Q: What is the target, and where is its site?

A: It is a short-chain dehydrogenase/reductase (SDR) from Lactobacillaceae. The site is mostly loops, with exposed backbone and several lysines and arginines.

Q: The target sequence is: MTQTLVLVGIGKSGLGEAIIKRFAQANFKIILMGRNQAKLLATQTKLATEQIPVTIQQLNLTDSDSIRRAFSAIDQIDVLIYNAVARRSVESKDLSRQAAERDFAITVGGAIDCVQAALSKLNPENSAILFTGGGVALKPAIANSSMSLDKAALRNYAFGLAKNLQQRHVYVGTVTITQGVRPDSDYAPDKISAAYWQLYQVQPQNFEIII

The starting minibinder, of 76 residues, is: DDDDYYYFDAKKYFEDLMKAKNFKDLAKFQEDYFGQPPPPSIKNIKEYKKDAIRNYLKFGGPGKVDKKYLYKKLKE

In silico complex, binder last:
Amino acid sequence: MTQTLVLVGIGKSGLGEAIIKRFAQANFKIILMGRNQAKLLATQTKLATEQIPVTIQQLNLTDSDSIRRAFSAIDQIDVLIYNAVARRSVESKDLSRQAAERDFAITVGGAIDCVQAALSKLNPENSAILFTGGGVALKPAIANSSMSLDKAALRNYAFGLAKNLQQRHVYVGTVTITQGVRPDSDYAPDKISAAYWQLYQVQPQNFEIII
Amino acid sequence: DDDDYYYFDAKKYFEDLMKAKNFKDLAKFQEDYFGQPPPPSIKNIKEYKKDAIRNYLKFGGPGKVDKKYLYKKLKE
């Protein structure tokens, strides 16, 4: 029985590719969702040379109908990972409402829409929804005020969802990443991606792995 | 590559990082950008800076920064 991972957002740090590789190692079918069709195709092509087949699906995280349509063709989801984020160099005192709303729509709004679109497709016997968090959710970063706000909101949403979905055999958790991705370190993409697998396998009662 | 999710100033990020001369400076940088202290495993600020450059060159990252500037800093 082939399990399915839906990954929303490949990112630019190598983490998305490492997550895909980790789950492909466990024989998961991979569906990668993102906004830029050319980048999706390039990623699919690169991973195919490594014998990792990936289905790609374009969506716009600020458009609820686009998200609903992207999920409509999926039969069953065993793991949903939301890894998309809006990043903005701005201090709290300089953050405009318009910028905050735009960033929130991507980092949090898109996550909520993806969860809603996925609910009827989650494996009813055992499935997981995992969020990429950040240390900025725990303590704000002055230079990254908008992302700090959004990651705090996302973490709060994730914990509420975790309690809400326990009766449906759906685990919800967050990998809270406190440092930048660094090759040849404890924060290498392959080491960080292992935390997503660990979260899925162990399903800790506090709904979080902090690394 | 039109990714309107990223309004990150990579040039300022690396300029601020390069200004750190000691662990006190690095701690302020980490607080400002990550809201966290530096990882306890960091033993050498110069190597930490070079690792950050190597990561950006290898994986890319948000924003844009002059690669000539980054390569110059790797040689220092």

How are edits judged?

A: Each step is compared with the template, the best design so far. Structures and binding outcomes alike are computed rather than measured.

Q: Binder D9 hydrogen-bonds through its backbone to target S89. Is D9H predicted to improve on the start?

A: No, it is roughly equal, so the template stays. Histidine keeps the bond, which needs no particular side chain, and leans on S89 to no evident benefit.

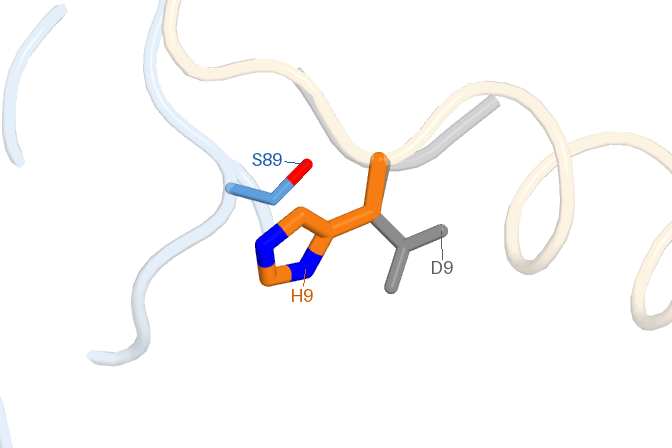
D9H beside target S89, with the old side chain gray, the new one orange and target residues blue. The close-ups each come from a single predicted structure, whose polar contacts are dashed; the text counts only contacts that most of the models share.

Q: Binder Y6 rests against target K12 and R87, and binder F59, in helix 3, against target S13, G14 and P183. Does Y6D/F59Y improve predicted binding?

A: Yes, and it becomes the template. D6 forms a salt bridge with target K12, while Y59 trades target P183 for P189. Charge pairing may help, but neither edit is tested alone.

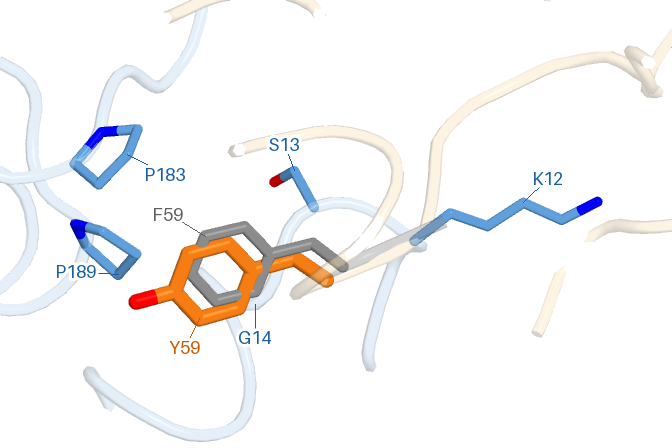
F59Y with target S13, G14, P183 and P189.

Q: In the binder's loops, F8 grazes target R87 to S89, and G35 grazes target K139 to A141. Where does F8D/G35A stand in the predictions?

A: Far behind the template. D8 hydrogen-bonds to the target backbone and A35 meets target K139 and A141, but neighbouring binder residues Y7 and Q36 lose hydrogen bonds to target S89 and G135. Both loops seem to shift.

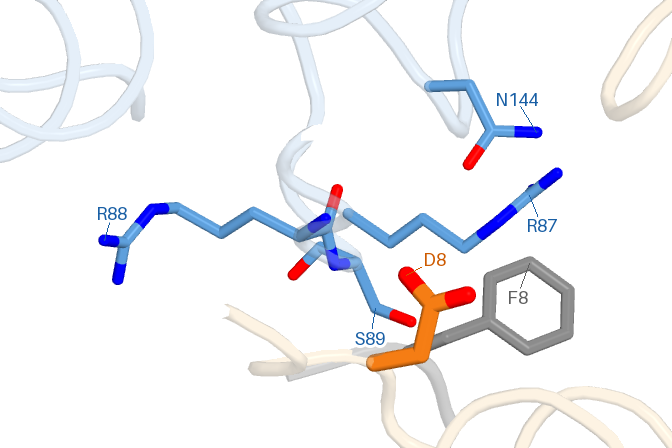
F8D with target R87, R88, S89 and N144.

Q: Binder Y33, in helix 2, touches target A143 and bonds through its backbone to target N144. Is Y33V/G35Y, which also replaces that glycine, expected to be favourable?

A: Strongly unfavourable. The binder cannot be placed reliably, so no contacts explain the result. Tyrosine may simply not fit where glycine sits.

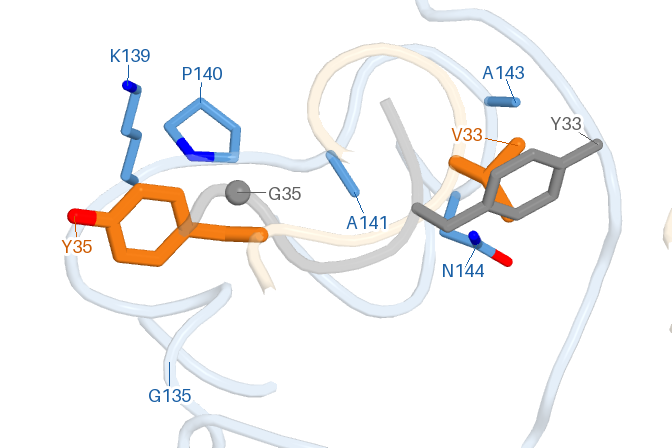
Y33V/G35Y with target K139, A141, A143 and N144.

Q: Y33M/Q36D/Y59R changes both tyrosines just discussed and loop residue Q36, which bonds to target G135 and touches T178. Is it a predicted improvement?

A: No, a step backward. M33 keeps only its backbone bond, D36 moves to target K139, and R59 touches only target P183. Contacts with target Q179 also disappear, so the cost may be spread across the site.

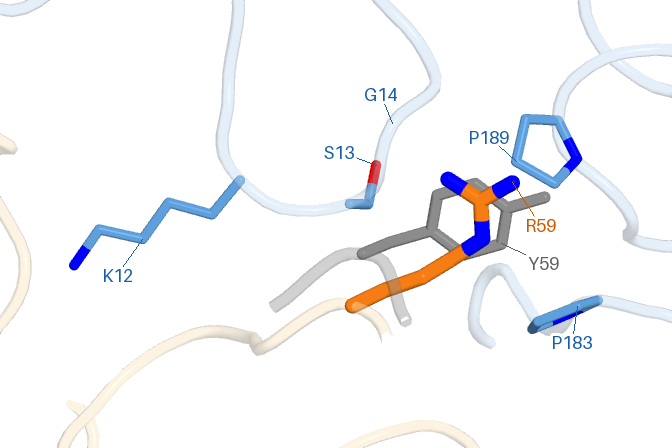
Y59R with target S13, G14, P183 and P189.

Q: Does Y33E/Y59W, at the same tyrosines beside target A143 and S13, improve modelled binding?

A: No, it is roughly neutral, and is not kept. E33 adds a hydrogen bond to target N144, W59 only skims the surface, and binder N55 loses its bond to target V181. Gains and losses may cancel.

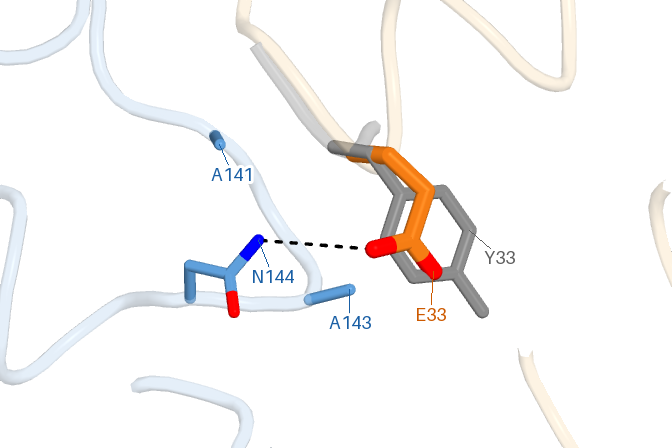
Y33E with target A141, A143 and N144.

Q: Binder A52, in helix 3, has no lasting target contact. Where is A52M predicted to stand?

A: Ahead, making it the new template. Methionine reaches target R182, and its flexible, nonpolar chain probably covers a part of the arginine that alanine is too short to meet.

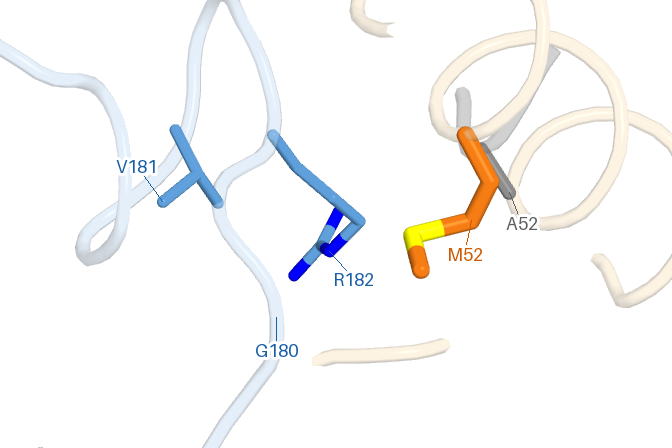
A52M with target G180, V181 and R182.

Q: Binder Y48 also lies against target R182, while binder F8 brushes the target's R87 loop. Is F8L/Y48D computed to be favourable or unfavourable?

A: Very unfavourable. L8 contacts R87 and D48 forms a salt bridge with R182, but binder D51 loses its own bridge there. The new charge pair may merely replace an old one, at the cost of the aromatic rings.

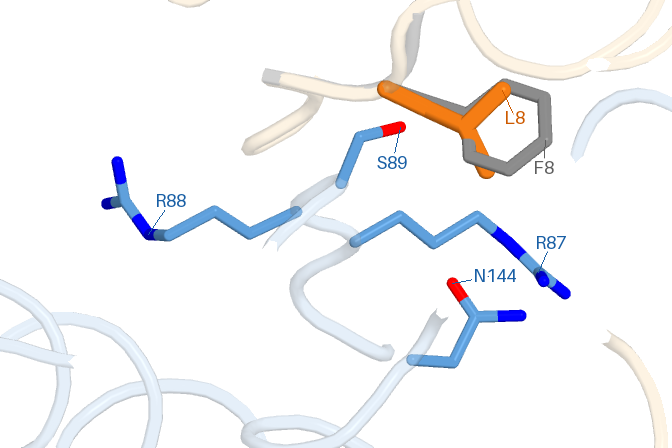
F8L with target R87, R88, S89 and N144.

Q: Binder Y7 pairs backbones with target R87 and S89 and bonds to R102. Binder D32 pairs likewise with target I142 and A143, while its neighbour E31 makes little contact. Is Y7N/E31R/D32N a predicted improvement?

A: No, about equal, and the template stays. The R102 bond goes, but the backbone bonds survive, suggesting they matter more here than these side chains.

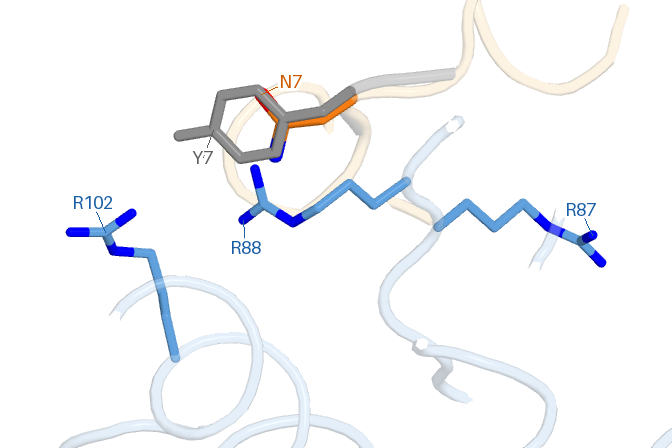
Y7N with target R87, R88 and R102.

Q: Binder Y5 touches target R35 and I106 and bonds to the backbone of L61 and R87. Does Y5F/F8D, again replacing the lightly engaged F8, improve predicted binding?

A: No, it is much worse. F5 keeps only the R87 bond, D8 has no stable contact, and binder Y7 loses its bond to target S89. Both F8D variants share that loss, casting suspicion on the aspartate, though the missing hydroxyl may matter too.

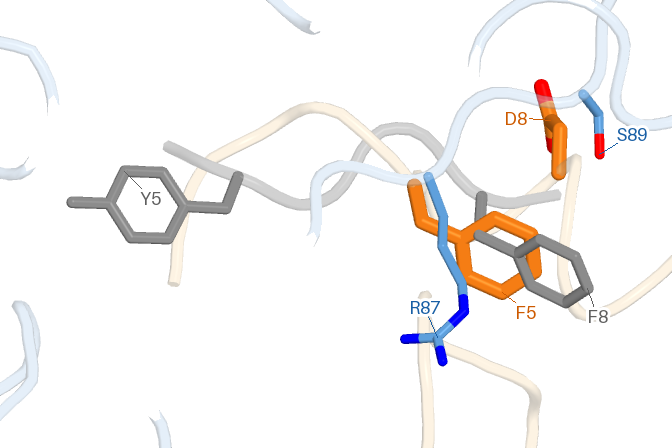
Y5F/F8D with target R87 and S89, the old binder overlaid on the new pose.

Q: Where does the model put G35A alone, at the glycine skirting target K139 to A141?

A: Behind the template. Alanine presses against K139 and A141, and binder Q36 loses hold of target G135. Even a methyl group appears to displace this loop, or the backbone may need glycine's flexibility.

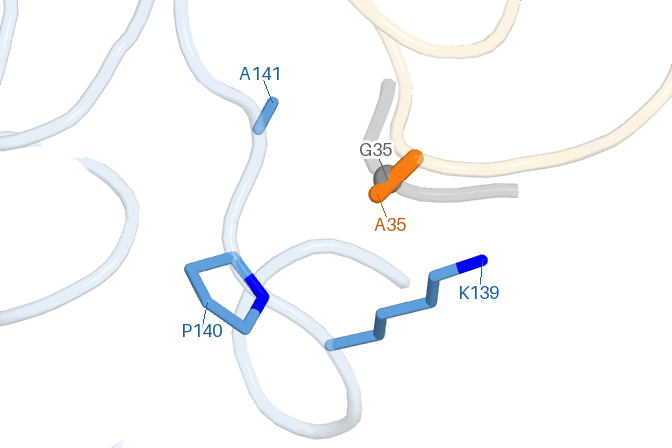
G35A with target K139, P140 and A141.

Q: Binder D4 and D6 form salt bridges with target R35 and K12, respectively. Is D4F/D6S expected to be favourable or unfavourable?

A: Neither; it looks neutral and is set aside. Both bridges go, but F4 takes over binder Y5's place against target R35 and I106, and Y5 shifts toward K12. The new packing may offset the lost charges.

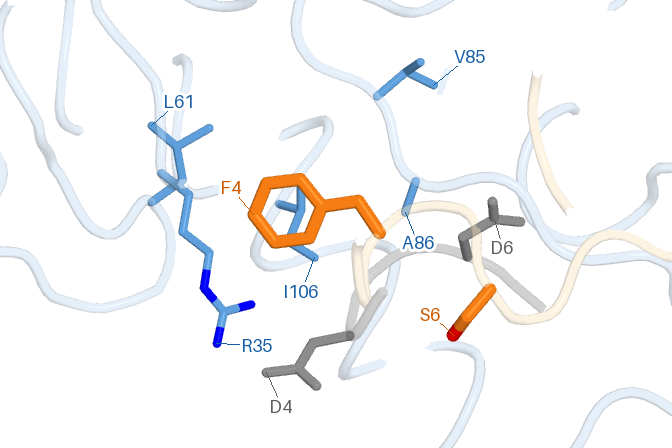
D4F/D6S with target R35, L61, A86 and I106, the old binder overlaid on the new pose.

Q: Binder D2 is in only glancing contact with target K12 and N36, as binder F8 is with the target's R87 loop. Is D2W/F8H predicted to beat the template?

A: No, it falls back. W2 lies against target N36, A38 and K39, and H8 hydrogen-bonds to target S89. These gains do not explain the decline, although F8 is again replaced.

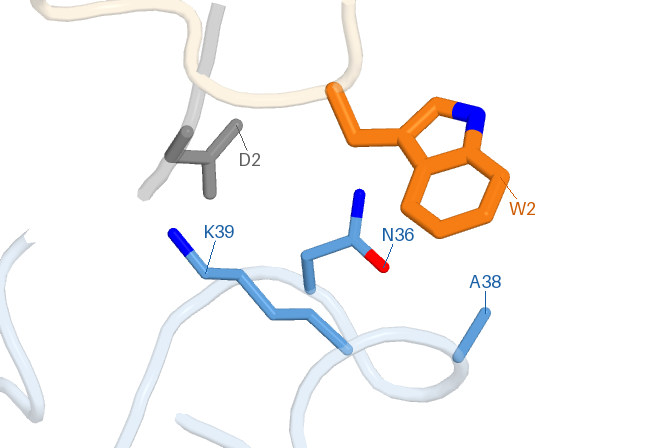
D2W with target N36, A38 and K39, the old binder overlaid on the new pose.

Q: In binder helix 2, D32 pairs backbones with target I142 and A143, and F34 covers target Q179 and G180. Does D32K/F34Y improve computed binding?

A: Yes, and both edits carry forward. Those contacts persist, and K32 adds packing against A143. The longer side chain or changed charge may help, but the tyrosine's share cannot be separated.

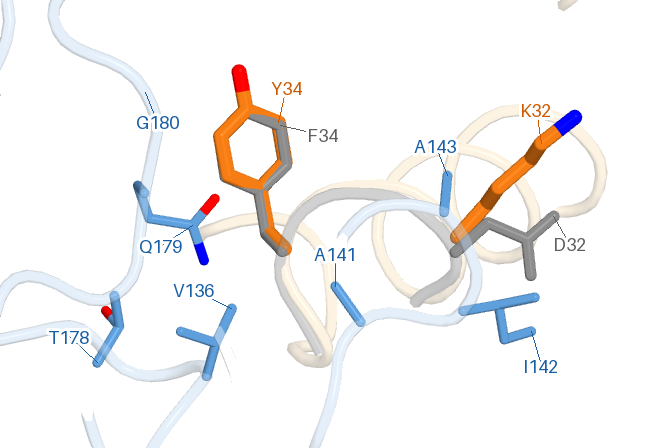
D32K/F34Y with target I142, A143, Q179 and G180.

Q: Binder Y7 runs along target R87 to S89, and binder Y34 now covers target Q179 and G180. Where does Y7D/Y34Q stand in the predictions?

A: Far behind. D7 gains a salt bridge with target R88 but loses the S89 backbone bond. Q34 shifts to target V136, and binder Y33 and Q36 lose hydrogen bonds. The ring at 34 may brace that stretch.

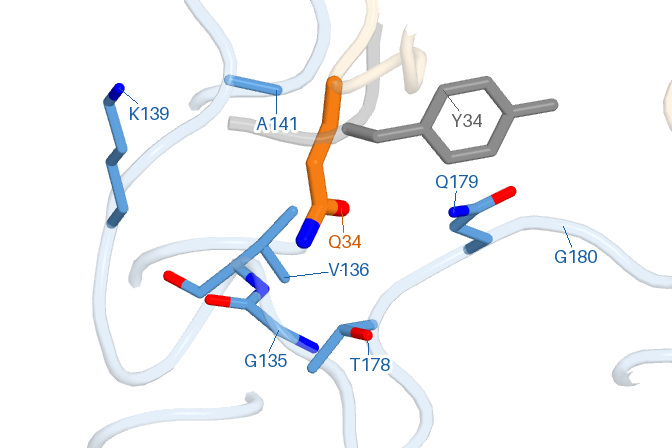
Y34Q with target V136, Q179 and G180.

Q: Binder D1 bonds to target K39 and V85, binder K32 to target I142 and A143, and binder Q36 to target G135. Is D1N/K32R/Q36Y predicted to be favourable?

A: Favourable, and it is kept. N1 loses its bonds, but R32 keeps its own and adds a salt bridge with target E91. Y36 gives up the hydrogen bond and lies across target G135, K139 and T178. The bridge and broader packing plausibly outweigh the losses.

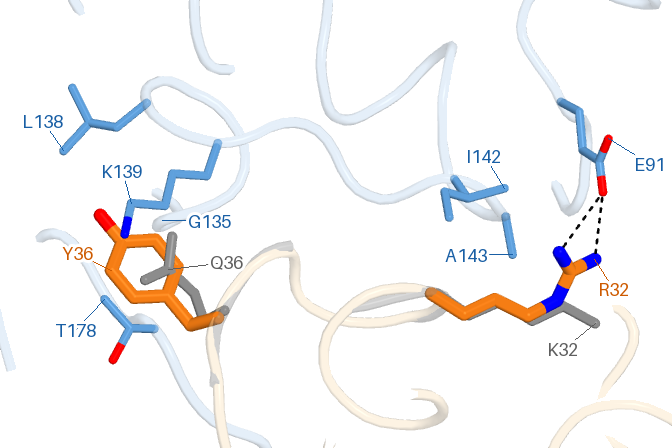
K32R/Q36Y with target E91, G135, K139, I142 and T178.

Q: Which design is best overall?

A: That one, predicted to bind far better than the start. It carries D1N/Y6D/D32R/F34Y/Q36Y/A52M/F59Y, and its sequence is: NDDDYDYFDAKKYFEDLMKAKNFKDLAKFQERYYGYPPPPSIKNIKEYKKDMIRNYLKYGGPGKVDKKYLYKKLKE

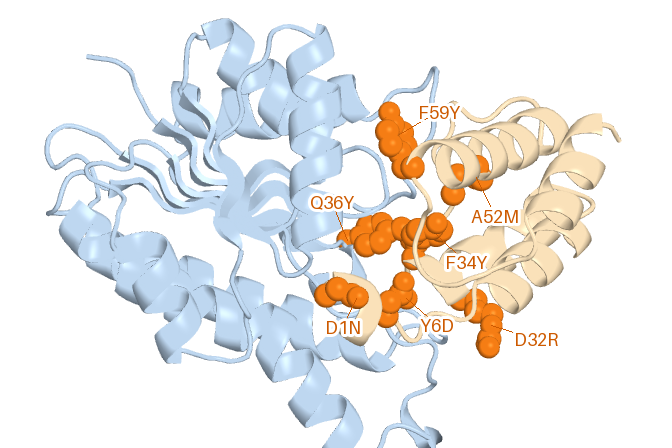
The final complex, with the target pale blue, the binder pale orange and side chains that differ from the start as orange spheres.

Q: What does this target want from a binder?

A: The predictions favour an acidic N-terminal loop near target K12 and R35, with binder residues 5 and 7 pairing backbones with target R87 and S89. In the binder's middle, they favour arginine at 32 facing target E91, aromatic rings at 34 and 36, and glycine at 35. In helix 3, they favour Y48 and M52 against target R182, and an aromatic residue at 59. Of these preferences, only G35 and M52 rest on single edits.

They disfavour enlarging G35, and every variant replacing F8 fares worse, though always alongside other edits. They also warn against gaining a salt bridge at the expense of ring packing and backbone hydrogen bonds.